Student: An exposed phenylalanine stands out on one helix of this target, a helix-turn-helix transcriptional regulator from Bacillales.

The target sequence is: MMNEYCDAVIKNSTRHLSPVVKKAVDYIHLHLDHSLSLNEIAAILHVNSSHLSRKFKQDMNMTIIDYINQRRVEEAKLYLQRGNISITEIAFMVGFNDLNYFTRVFKKFTSFTPSQYMKSEQDI

The starting minibinder is: QQQEEEDSAFLARAEQGDEDYEVDEDEVRAILDRMLRRAFPDNGDLRDFVIRKVLREFNRRDRDERNLKAFVEIFRRVFKEEYRAYLRSQQ

Co-folded model of the target and the binder:
């Protein structure tokens, strides 16, 4: 369990989501450690990818890619707090292919760059 | 620092399937060894366990699925699982 608050929010959100979006959220949680794409998820759920993309955004108020990224950022926080591995290694480990992209996404969801986040946690 | 960034970038590109040219197995092994030594500096048995588990899972794949992308995906997952457990054991 990475974050009890995030888990609780996810469970409450899926109670009123359309069936296809609920299934997508469940699949993402089970496979967050693997490569994930809209097309892969749509194929697994036997639905059109454009349909999944629209329904996910309607129900979740964010794109499916943003949702995946948000979950991966929450994982990255754990490693930034304790890790003895580099920010680039953390980005790889949580599923990002590009350090600059990871940095932008991380800042979008946390208001800090990964470097800033690491320093603030270690100073405490 | 620069070596760590190059290693991670290489693995990320390999997982995307962007590498169309021949991959040097010794270079991949060296990259994994560097990452594992950084993550588990004082536990050679754990480093060996990670490598063996990755190879076992990779060799269970069908022949047409045994490519560098699949190898890197397995390594990412196994490395993450064991690193997370290692950090918990250090508390």
């Amino acid at each position: 369990m990475m974050n009890e608050y995030c888990d609780a929010v996810i469970k409450n959100s899926t109670r009123h989501l359309s069936p296809v979006v609920k299934k997508a959220v469940d699949y993402i949680h089970l496979h967050l450690d693997h490569s994930l794409s809209l097309n892969e998820i749509a194929a697994i759920l036997h639905v059109n990818s454009s349909h999944l993309s629209r329904k996910f955004k309607q129900d979740m108020n964010m794109t499916i890619i943003d949702y995946i990224n948000q979950r991966r950022v929450e994982e990255a926080k754990l490693y930034l707090q304790r890790g003895n591995i580099s920010i680039t290694e953390i980005a790889f480990m949580v599923g990002f292919n590009d350090l600059n992209y990871f940095t932008r996404v991380f800042k979008k969801f946390t208001s800090f760059t990964p470097s800033q986040y690491m320093k603030s946690e270690q100073d405490i | 620092q620069q070596q760590e960034e190059e290693d991670s970038a290489f693995l990320a590109r390999a997982e995307q399937g962007d590498e169309d040219y021949e991959v040097d197995e010794d270079e991949v092994r060296a990259i994994l060894d560097r990452m594992l030594r950084r993550a588990f500096p004082d536990n050679g048995d754990l480093r060996d366990f990670v490598i063996r588990k990755v190879l076992r899972e990779f060799n269970r794949r069908d022949r047409d699925e045994r490519n560098l992308k699949a190898f890197v995906e397995i390594f990412r997952r196994v490395f993450k699982e064991e690193y997370r457990a290692y950090l918990r054991s250090q508390q």

How do they meet?

Tutor: Everything here, structures and outcomes alike, comes from prediction, with no binding measured. That phenylalanine is the target's Phe92, which forms a greasy patch with Met93 and Ile85, bordered by polar and charged residues. The binder lays helix 4 across it, with helices 1 and 2 alongside. Each round edits the incumbent, the best binder so far.

Student: Does Glu15→Asp/Leu87→Ile give the target a stronger partner than the starting design?

Tutor: Yes, a stronger one is predicted, and both edits carry forward. In helix 1, Glu15 only grazes the target, whereas the shorter Asp hydrogen-bonds to its Asn97. In helix 4, Leu87 rests on the target's Tyr79, while the branched Ile leans on its Arg82. Either edit could supply the gain.

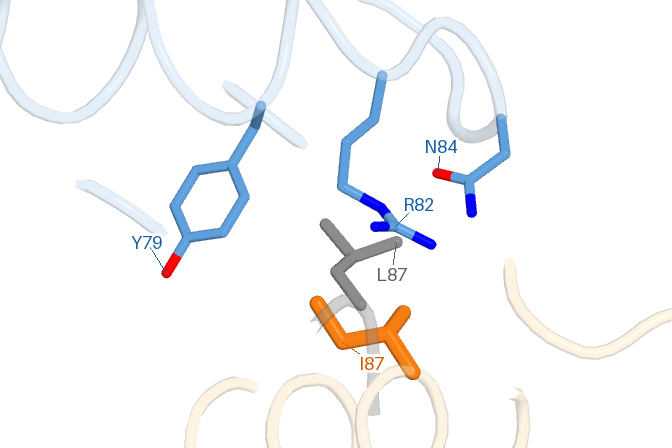
Leu87→Ile beside Tyr79, Arg82 and Asn84, with the old side chain gray, the new one orange and target residues blue. The close-ups each come from a single predicted structure, whose polar contacts are dashed; the description keeps to bonds found in a majority of the models.

Student: If we introduce Ala12→Gln/Ala14→Ser/Met35→Lys/Arg76→Trp, should we expect improvement?

Tutor: No, expect a decline, with a shifted pose. Arg76, in helix 4, lies across the target's Phe92, Met93 and Gly95, hydrogen-bonding to Asn97 and the backbone of Asp33 and Phe92. Trp merely rests on the target's Glu89. Lys35 in helix 2 trades Met's contact with Phe92 for a salt bridge to Glu89, and positions 12 and 14 lose touch. Losing the arginine's network is a plausible cause.

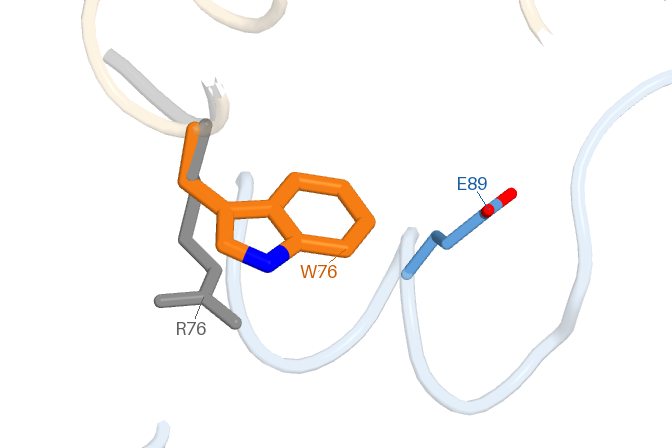
Arg76→Trp near the target's Glu89, with the old binder laid onto the new pose.

Student: Is Leu11→Gln/Arg38→His/Arg76→Asn/Phe79→Lys likely to make the binder stickier?

Tutor: No, likely far less sticky, and no reliable complex emerges. In the incumbent, Leu11 touches the target's Phe92, Arg38 pairs with its Glu89, and Phe79 covers its Ile85, Phe92 and Met93. Putting polar groups against that greasy patch while shortening residue 76 probably removes too much.

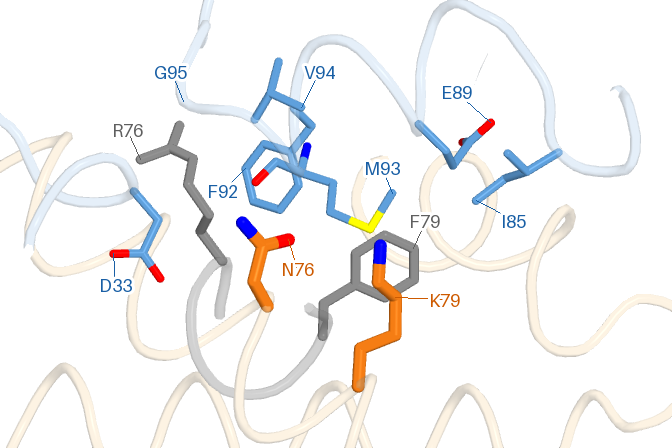
Arg76→Asn/Phe79→Lys on the earlier pose, near the target's Ile85, Phe92 and Met93.

Student: Is Ala12→Asn/Gln91→Asp an improvement or a regression?

Tutor: Neither; it is predicted to perform on par, so the incumbent stays. Ala12 sits against the target's Asp98, which Asn only brushes. At the binder's tail, Asp91 turns a glancing contact with the target's Arg82 into a salt bridge. Exposed ion pairs compete with water and may add little, or the edits may offset each other.

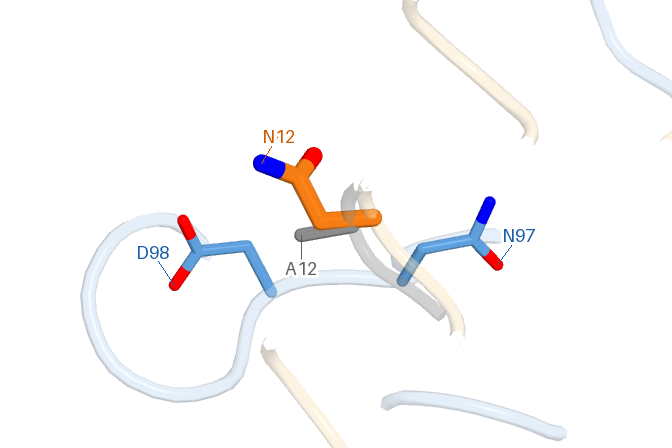
Ala12→Asn beside the target's Asn97 and Asp98.

Student: Is Arg76→Ala/Arg84→Ser deleterious to binding?

Tutor: Yes, severely so in the prediction, which finds no convincing arrangement. Alanine has neither the reach nor the hydrogen-bond donors of Arg76. Further along helix 4, Ser is probably too short to keep Arg84's hydrogen bond to the target's Tyr79. I suspect position 76 more, though the edits come together.

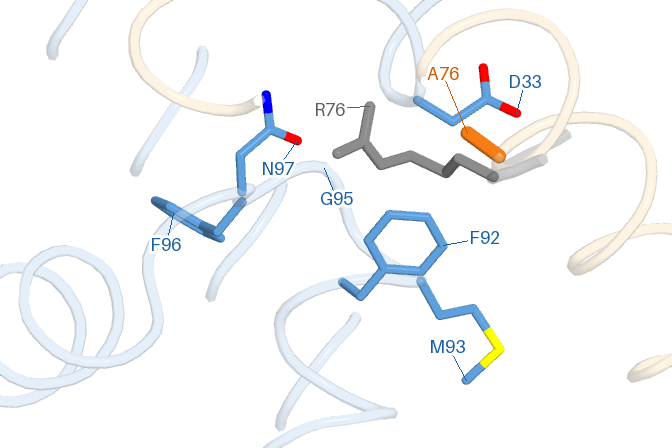
Arg76→Ala on the earlier pose, near the target's Asp33, Phe92 and Asn97.

Student: Up, down or flat: how does Ser8→Asn/Arg38→Ser/Arg84→Leu affect binding?

Tutor: Sharply down, as modelled, with the docking left uncertain. In the incumbent, Ser8 hydrogen-bonds to the backbone of the target's Asn97 and Leu99, Arg38 pairs with its Glu89, and Arg84 bonds to its Tyr79. Polar links in separate helices are disturbed at once, so blame is hard to assign.

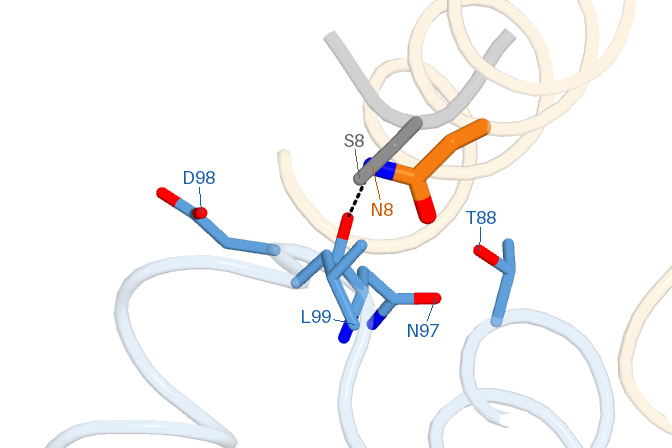
Ser8→Asn near the target's Thr88, Asn97 and Leu99.

Student: Does Tyr21→Val/Met35→Phe give the target a stronger partner?

Tutor: No, a weaker one is predicted. Residue 35 moves from the target's Phe92 to its Glu89 and Met93, while the binder's Phe79 loses Glu89 and Phe92. Loop residue 21 makes no lasting target contact as Tyr or Val, so any effect there is presumably indirect.

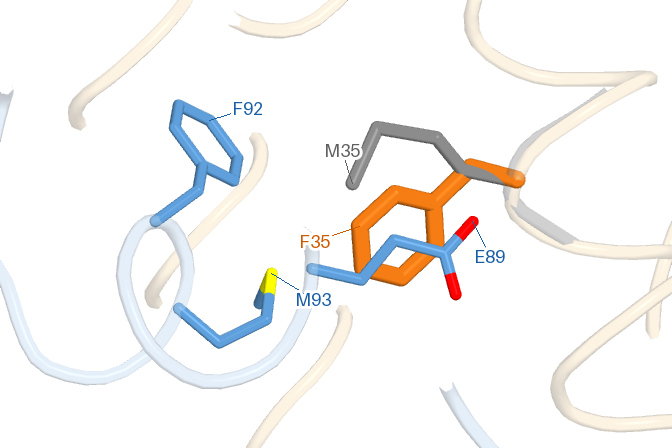
Met35→Phe by the target's Glu89, Phe92 and Met93, with the old binder laid onto the new pose.

Student: With Met35→Phe/Arg84→Leu, should we expect the binder to improve?

Tutor: Yes, improvement is expected, and this becomes the incumbent. Here Phe35 keeps Met's contact with the target's Phe92 and adds Glu89. Leu84 replaces a hydrogen bond to the target's Tyr79 with nonpolar packing, which suits an aromatic ring. Both edits have appeared in losing combinations, so their companions evidently matter.

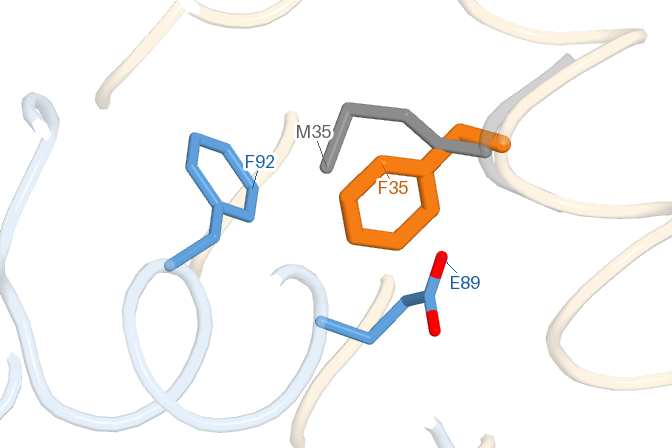
Met35→Phe against the target's Glu89 and Phe92.

Student: Is Ala12→Leu/Phe75→Asp likely to make it stickier?

Tutor: No, likely much less sticky; the model cannot place the binder with confidence. Phe75, in helix 4, lies against the target's Phe92, and Asp would press a charge onto that ring. Leu may also crowd the target's Asn97 and Asp98, where little Ala12 fits.

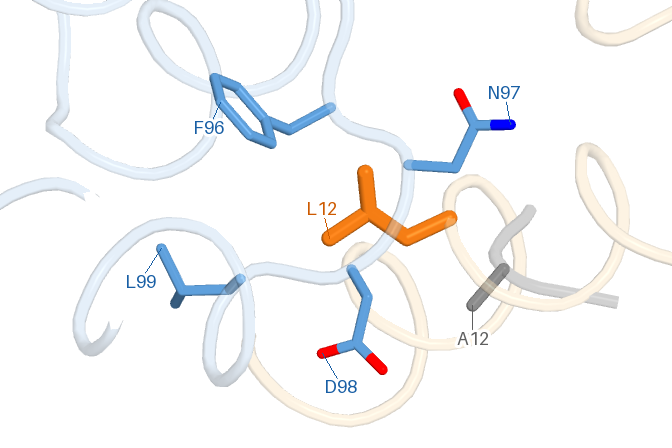
Ala12→Leu on the earlier pose, beside the target's Asn97 and Asp98.

Student: Would you call Glu73→Arg/Tyr83→Val an improvement or a regression?

Tutor: A large predicted regression, without a dependable pose. Tyr83, in helix 4, nestles among the target's Tyr79, Ile85 and Met93 and hydrogen-bonds to its Asn84. Valine offers neither the broad ring nor the hydroxyl. Reversing the charge of Glu73, which touches the target's Ser35, could contribute too.

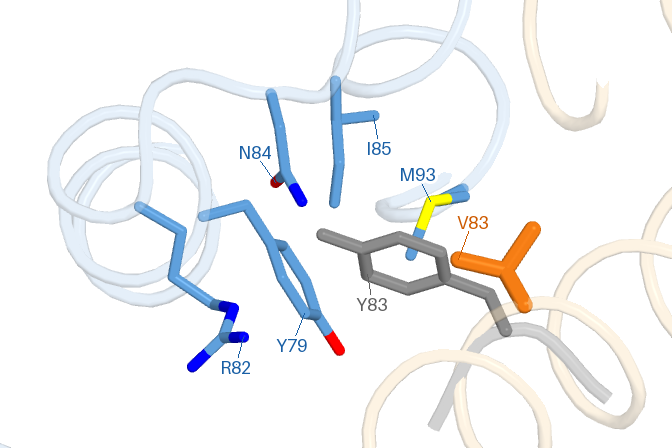
Tyr83→Val among the target's Tyr79, Asn84, Ile85 and Met93.

Student: Is Ser8→Asn/Ala12→Ser/Asp26→Glu/Glu82→Ala deleterious?

Tutor: No, it is predicted to be advantageous, and all these edits are kept. Residue 8 only skims the target before and after, and Ser12 keeps Ala's contact with its Asn97 but drops Asp98. Binder positions 26 and 82 stay off the interface. The binder's Glu4 no longer sits near the target's like-charged Glu89, which may help, but Arg38's salt bridge and Leu11's packing disappear too. The contacts give no clear explanation.

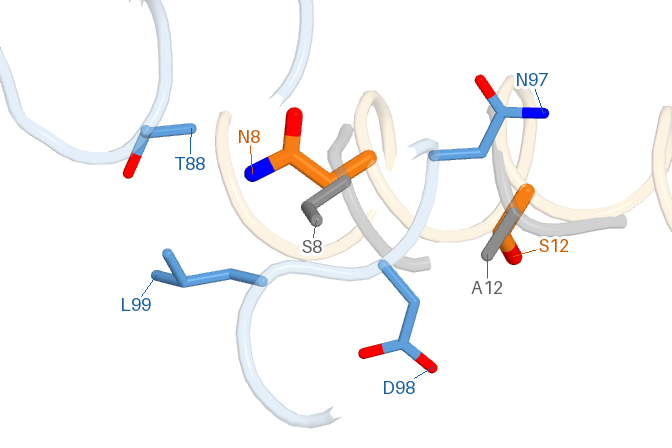
Ala12→Ser/Ser8→Asn near the target's Thr88, Asn97 and Asp98.

Student: Up, down or flat for Leu11→Phe/Lys69→Gln/Phe75→Tyr/Arg76→His?

Tutor: Far down in the prediction, and no trustworthy complex forms. Gln removes the charge that pairs Lys69 with the target's Glu40, Tyr brings a hydroxyl toward its Phe92, and His lacks Arg76's reach. Phe also adds bulk where Leu11 hardly meets the target. Any of these could hurt.

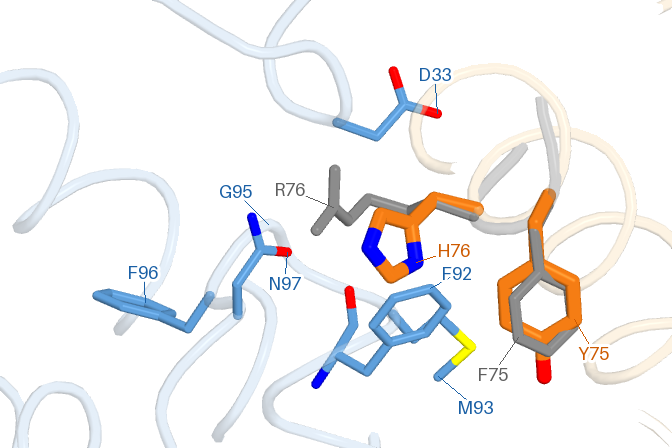
Arg76→His/Phe75→Tyr on the earlier pose, around the target's Phe92, Met93 and Asn97.

Student: Does Tyr21→Val/Lys53→Glu make a stronger partner than the incumbent?

Tutor: No, a far weaker one is predicted. Neither loop position 21 nor helix 3 position 53 steadily touches the target, before or after, and Arg38 even regains its salt bridge to the target's Glu89. Contacts don't explain this. Both variants carrying Val21 lose, so the tyrosine may support the binder's own fold.

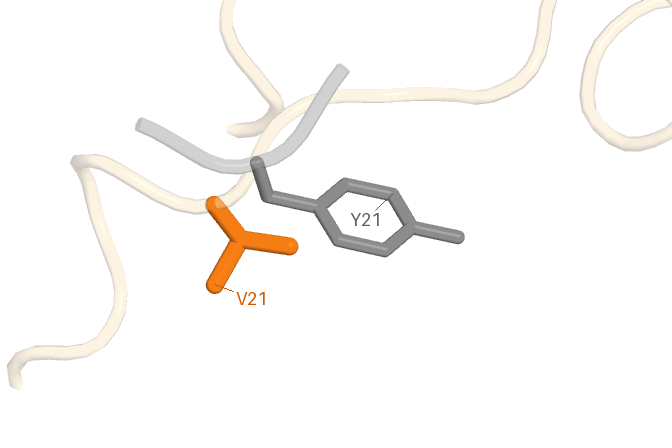
Tyr21→Val, with no target residue close enough to be drawn.

Student: If we introduce Ala39→Tyr/Phe75→His/Arg76→Lys, should we expect improvement?

Tutor: No, expect a steep decline, with no settled binding mode. Tyr may be too large where Ala39, in helix 2, meets the target's Glu89. His is a more polar neighbor for its Phe92 than Phe75 is. Lys keeps Arg76's charge but lacks the flat guanidinium group that can donate hydrogen bonds in several directions.

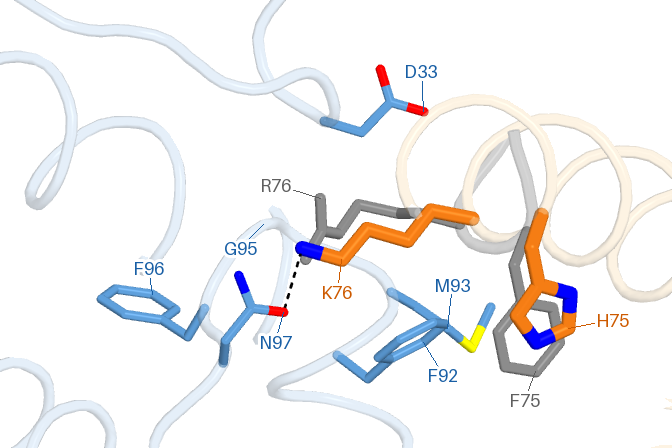
Arg76→Lys/Phe75→His near the target's Asp33, Phe92 and Asn97.

Student: Is Ala14→Tyr/Lys69→Asp/Phe75→Tyr likely to be stickier?

Tutor: No, likely far less sticky, and its placement is unreliable. Asp69 would face the target's Glu40 with a like charge where Lys forms a salt bridge. Tyr14 adds bulk where Ala just grazes the target's Asn97, and Tyr75 again adds polarity by its Phe92. Repulsion is a reasonable suspect, though untested alone.

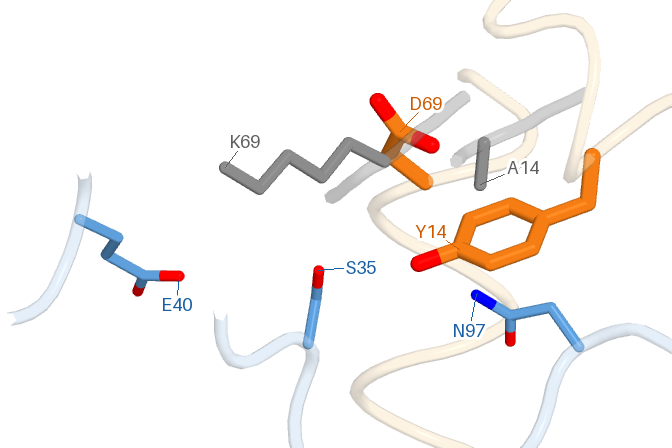
Ala14→Tyr/Lys69→Asp near the target's Ser35, Glu40 and Asn97.

Student: Is Arg77→Lys/Phe79→Trp an improvement or a regression?

Tutor: A major regression, as computed, again lacking a credible pose. Arg77 has no stable target contact in the incumbent, and Lys preserves its charge. Phe79 fits against the target's Ile85, Glu89 and Met93, so I suspect the larger Trp overfills that space.

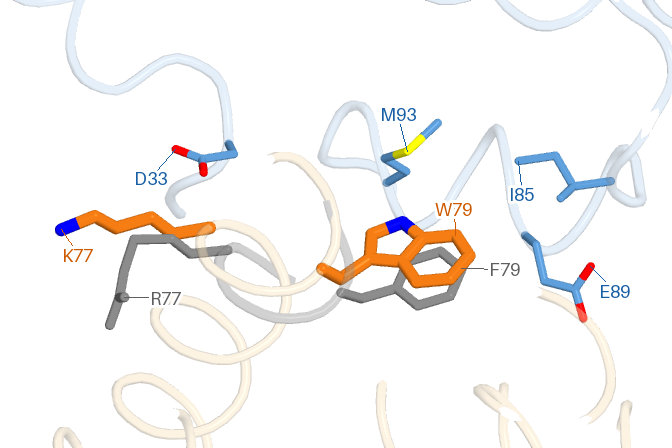
Phe79→Trp/Arg77→Lys on the earlier pose, near the target's Asp33, Ile85, Glu89 and Met93.

Student: Is Asp18→Gly/Ala30→Gly/Asp45→Ala deleterious to binding?

Tutor: No, the prediction finds it advantageous, and it becomes the incumbent. These positions, in a loop, helix 2 and helix 3 respectively, make no persistent target contact in either form. Removing negative charge might ease the approach to an acidic site, but the contacts don't account for the gain.

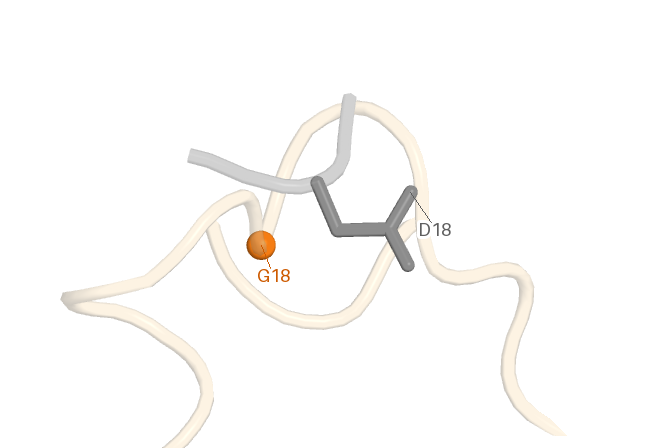
Asp18→Gly, with no target residue near enough to be drawn.

Student: Which design is best overall?

Tutor: That last one, which is predicted to bind far better than the start and has a confidently modelled interface. It carries Ser8→Asn/Ala12→Ser/Glu15→Asp/Asp18→Gly/Asp26→Glu/Ala30→Gly/Met35→Phe/Asp45→Ala/Glu82→Ala/Arg84→Leu/Leu87→Ile.

Its sequence is: QQQEEEDNAFLSRADQGGEDYEVDEEEVRGILDRFLRRAFPDNGALRDFVIRKVLREFNRRDRDERNLKAFVEIFRRVFKEAYLAYIRSQQ

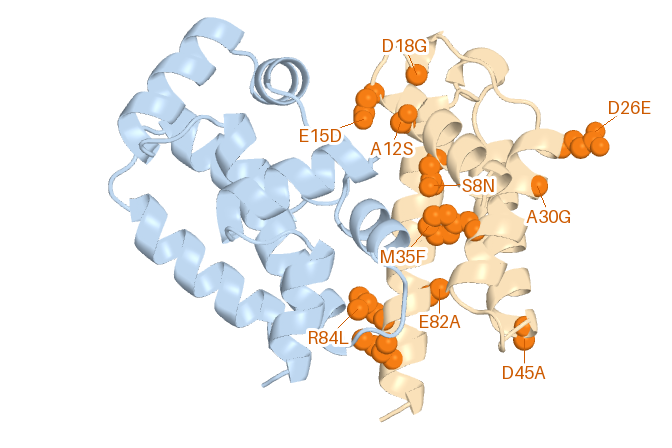
The final complex, with the target pale blue, the binder pale orange and side chains that differ from the start as orange spheres.

Student: So what does this target want from a binder?

Tutor: The predictions favor a nonpolar center built mainly on helix 4. The binder's Val72 and Phe75, joined by Phe35, cover the target's Phe92, while Phe79 covers its Ile85 and Met93. Tyr83 combines ring packing with a hydrogen bond to the target's Asn84, and Leu84 and Ile87 rest on its Tyr79 and Arg82.

Around that center, they favor arginine at 76, lying across the patch and bonding to the target's Phe92 backbone and Asn97. The binder's Lys69 meets the target's Glu40, Lys80 meets its Asp33 and Glu75, and Asp15 bonds to its Asn97. Positions 12 and 39 stay small.

Because edits come in groups, individual verdicts are inferences. Still, the predictions argue against replacing Arg76, even with Lys, adding polarity at 75, putting charge or extra bulk at 79, shrinking Tyr83, removing the positive charge at 69, or swapping Tyr21 for Val, even though it lies away from the target.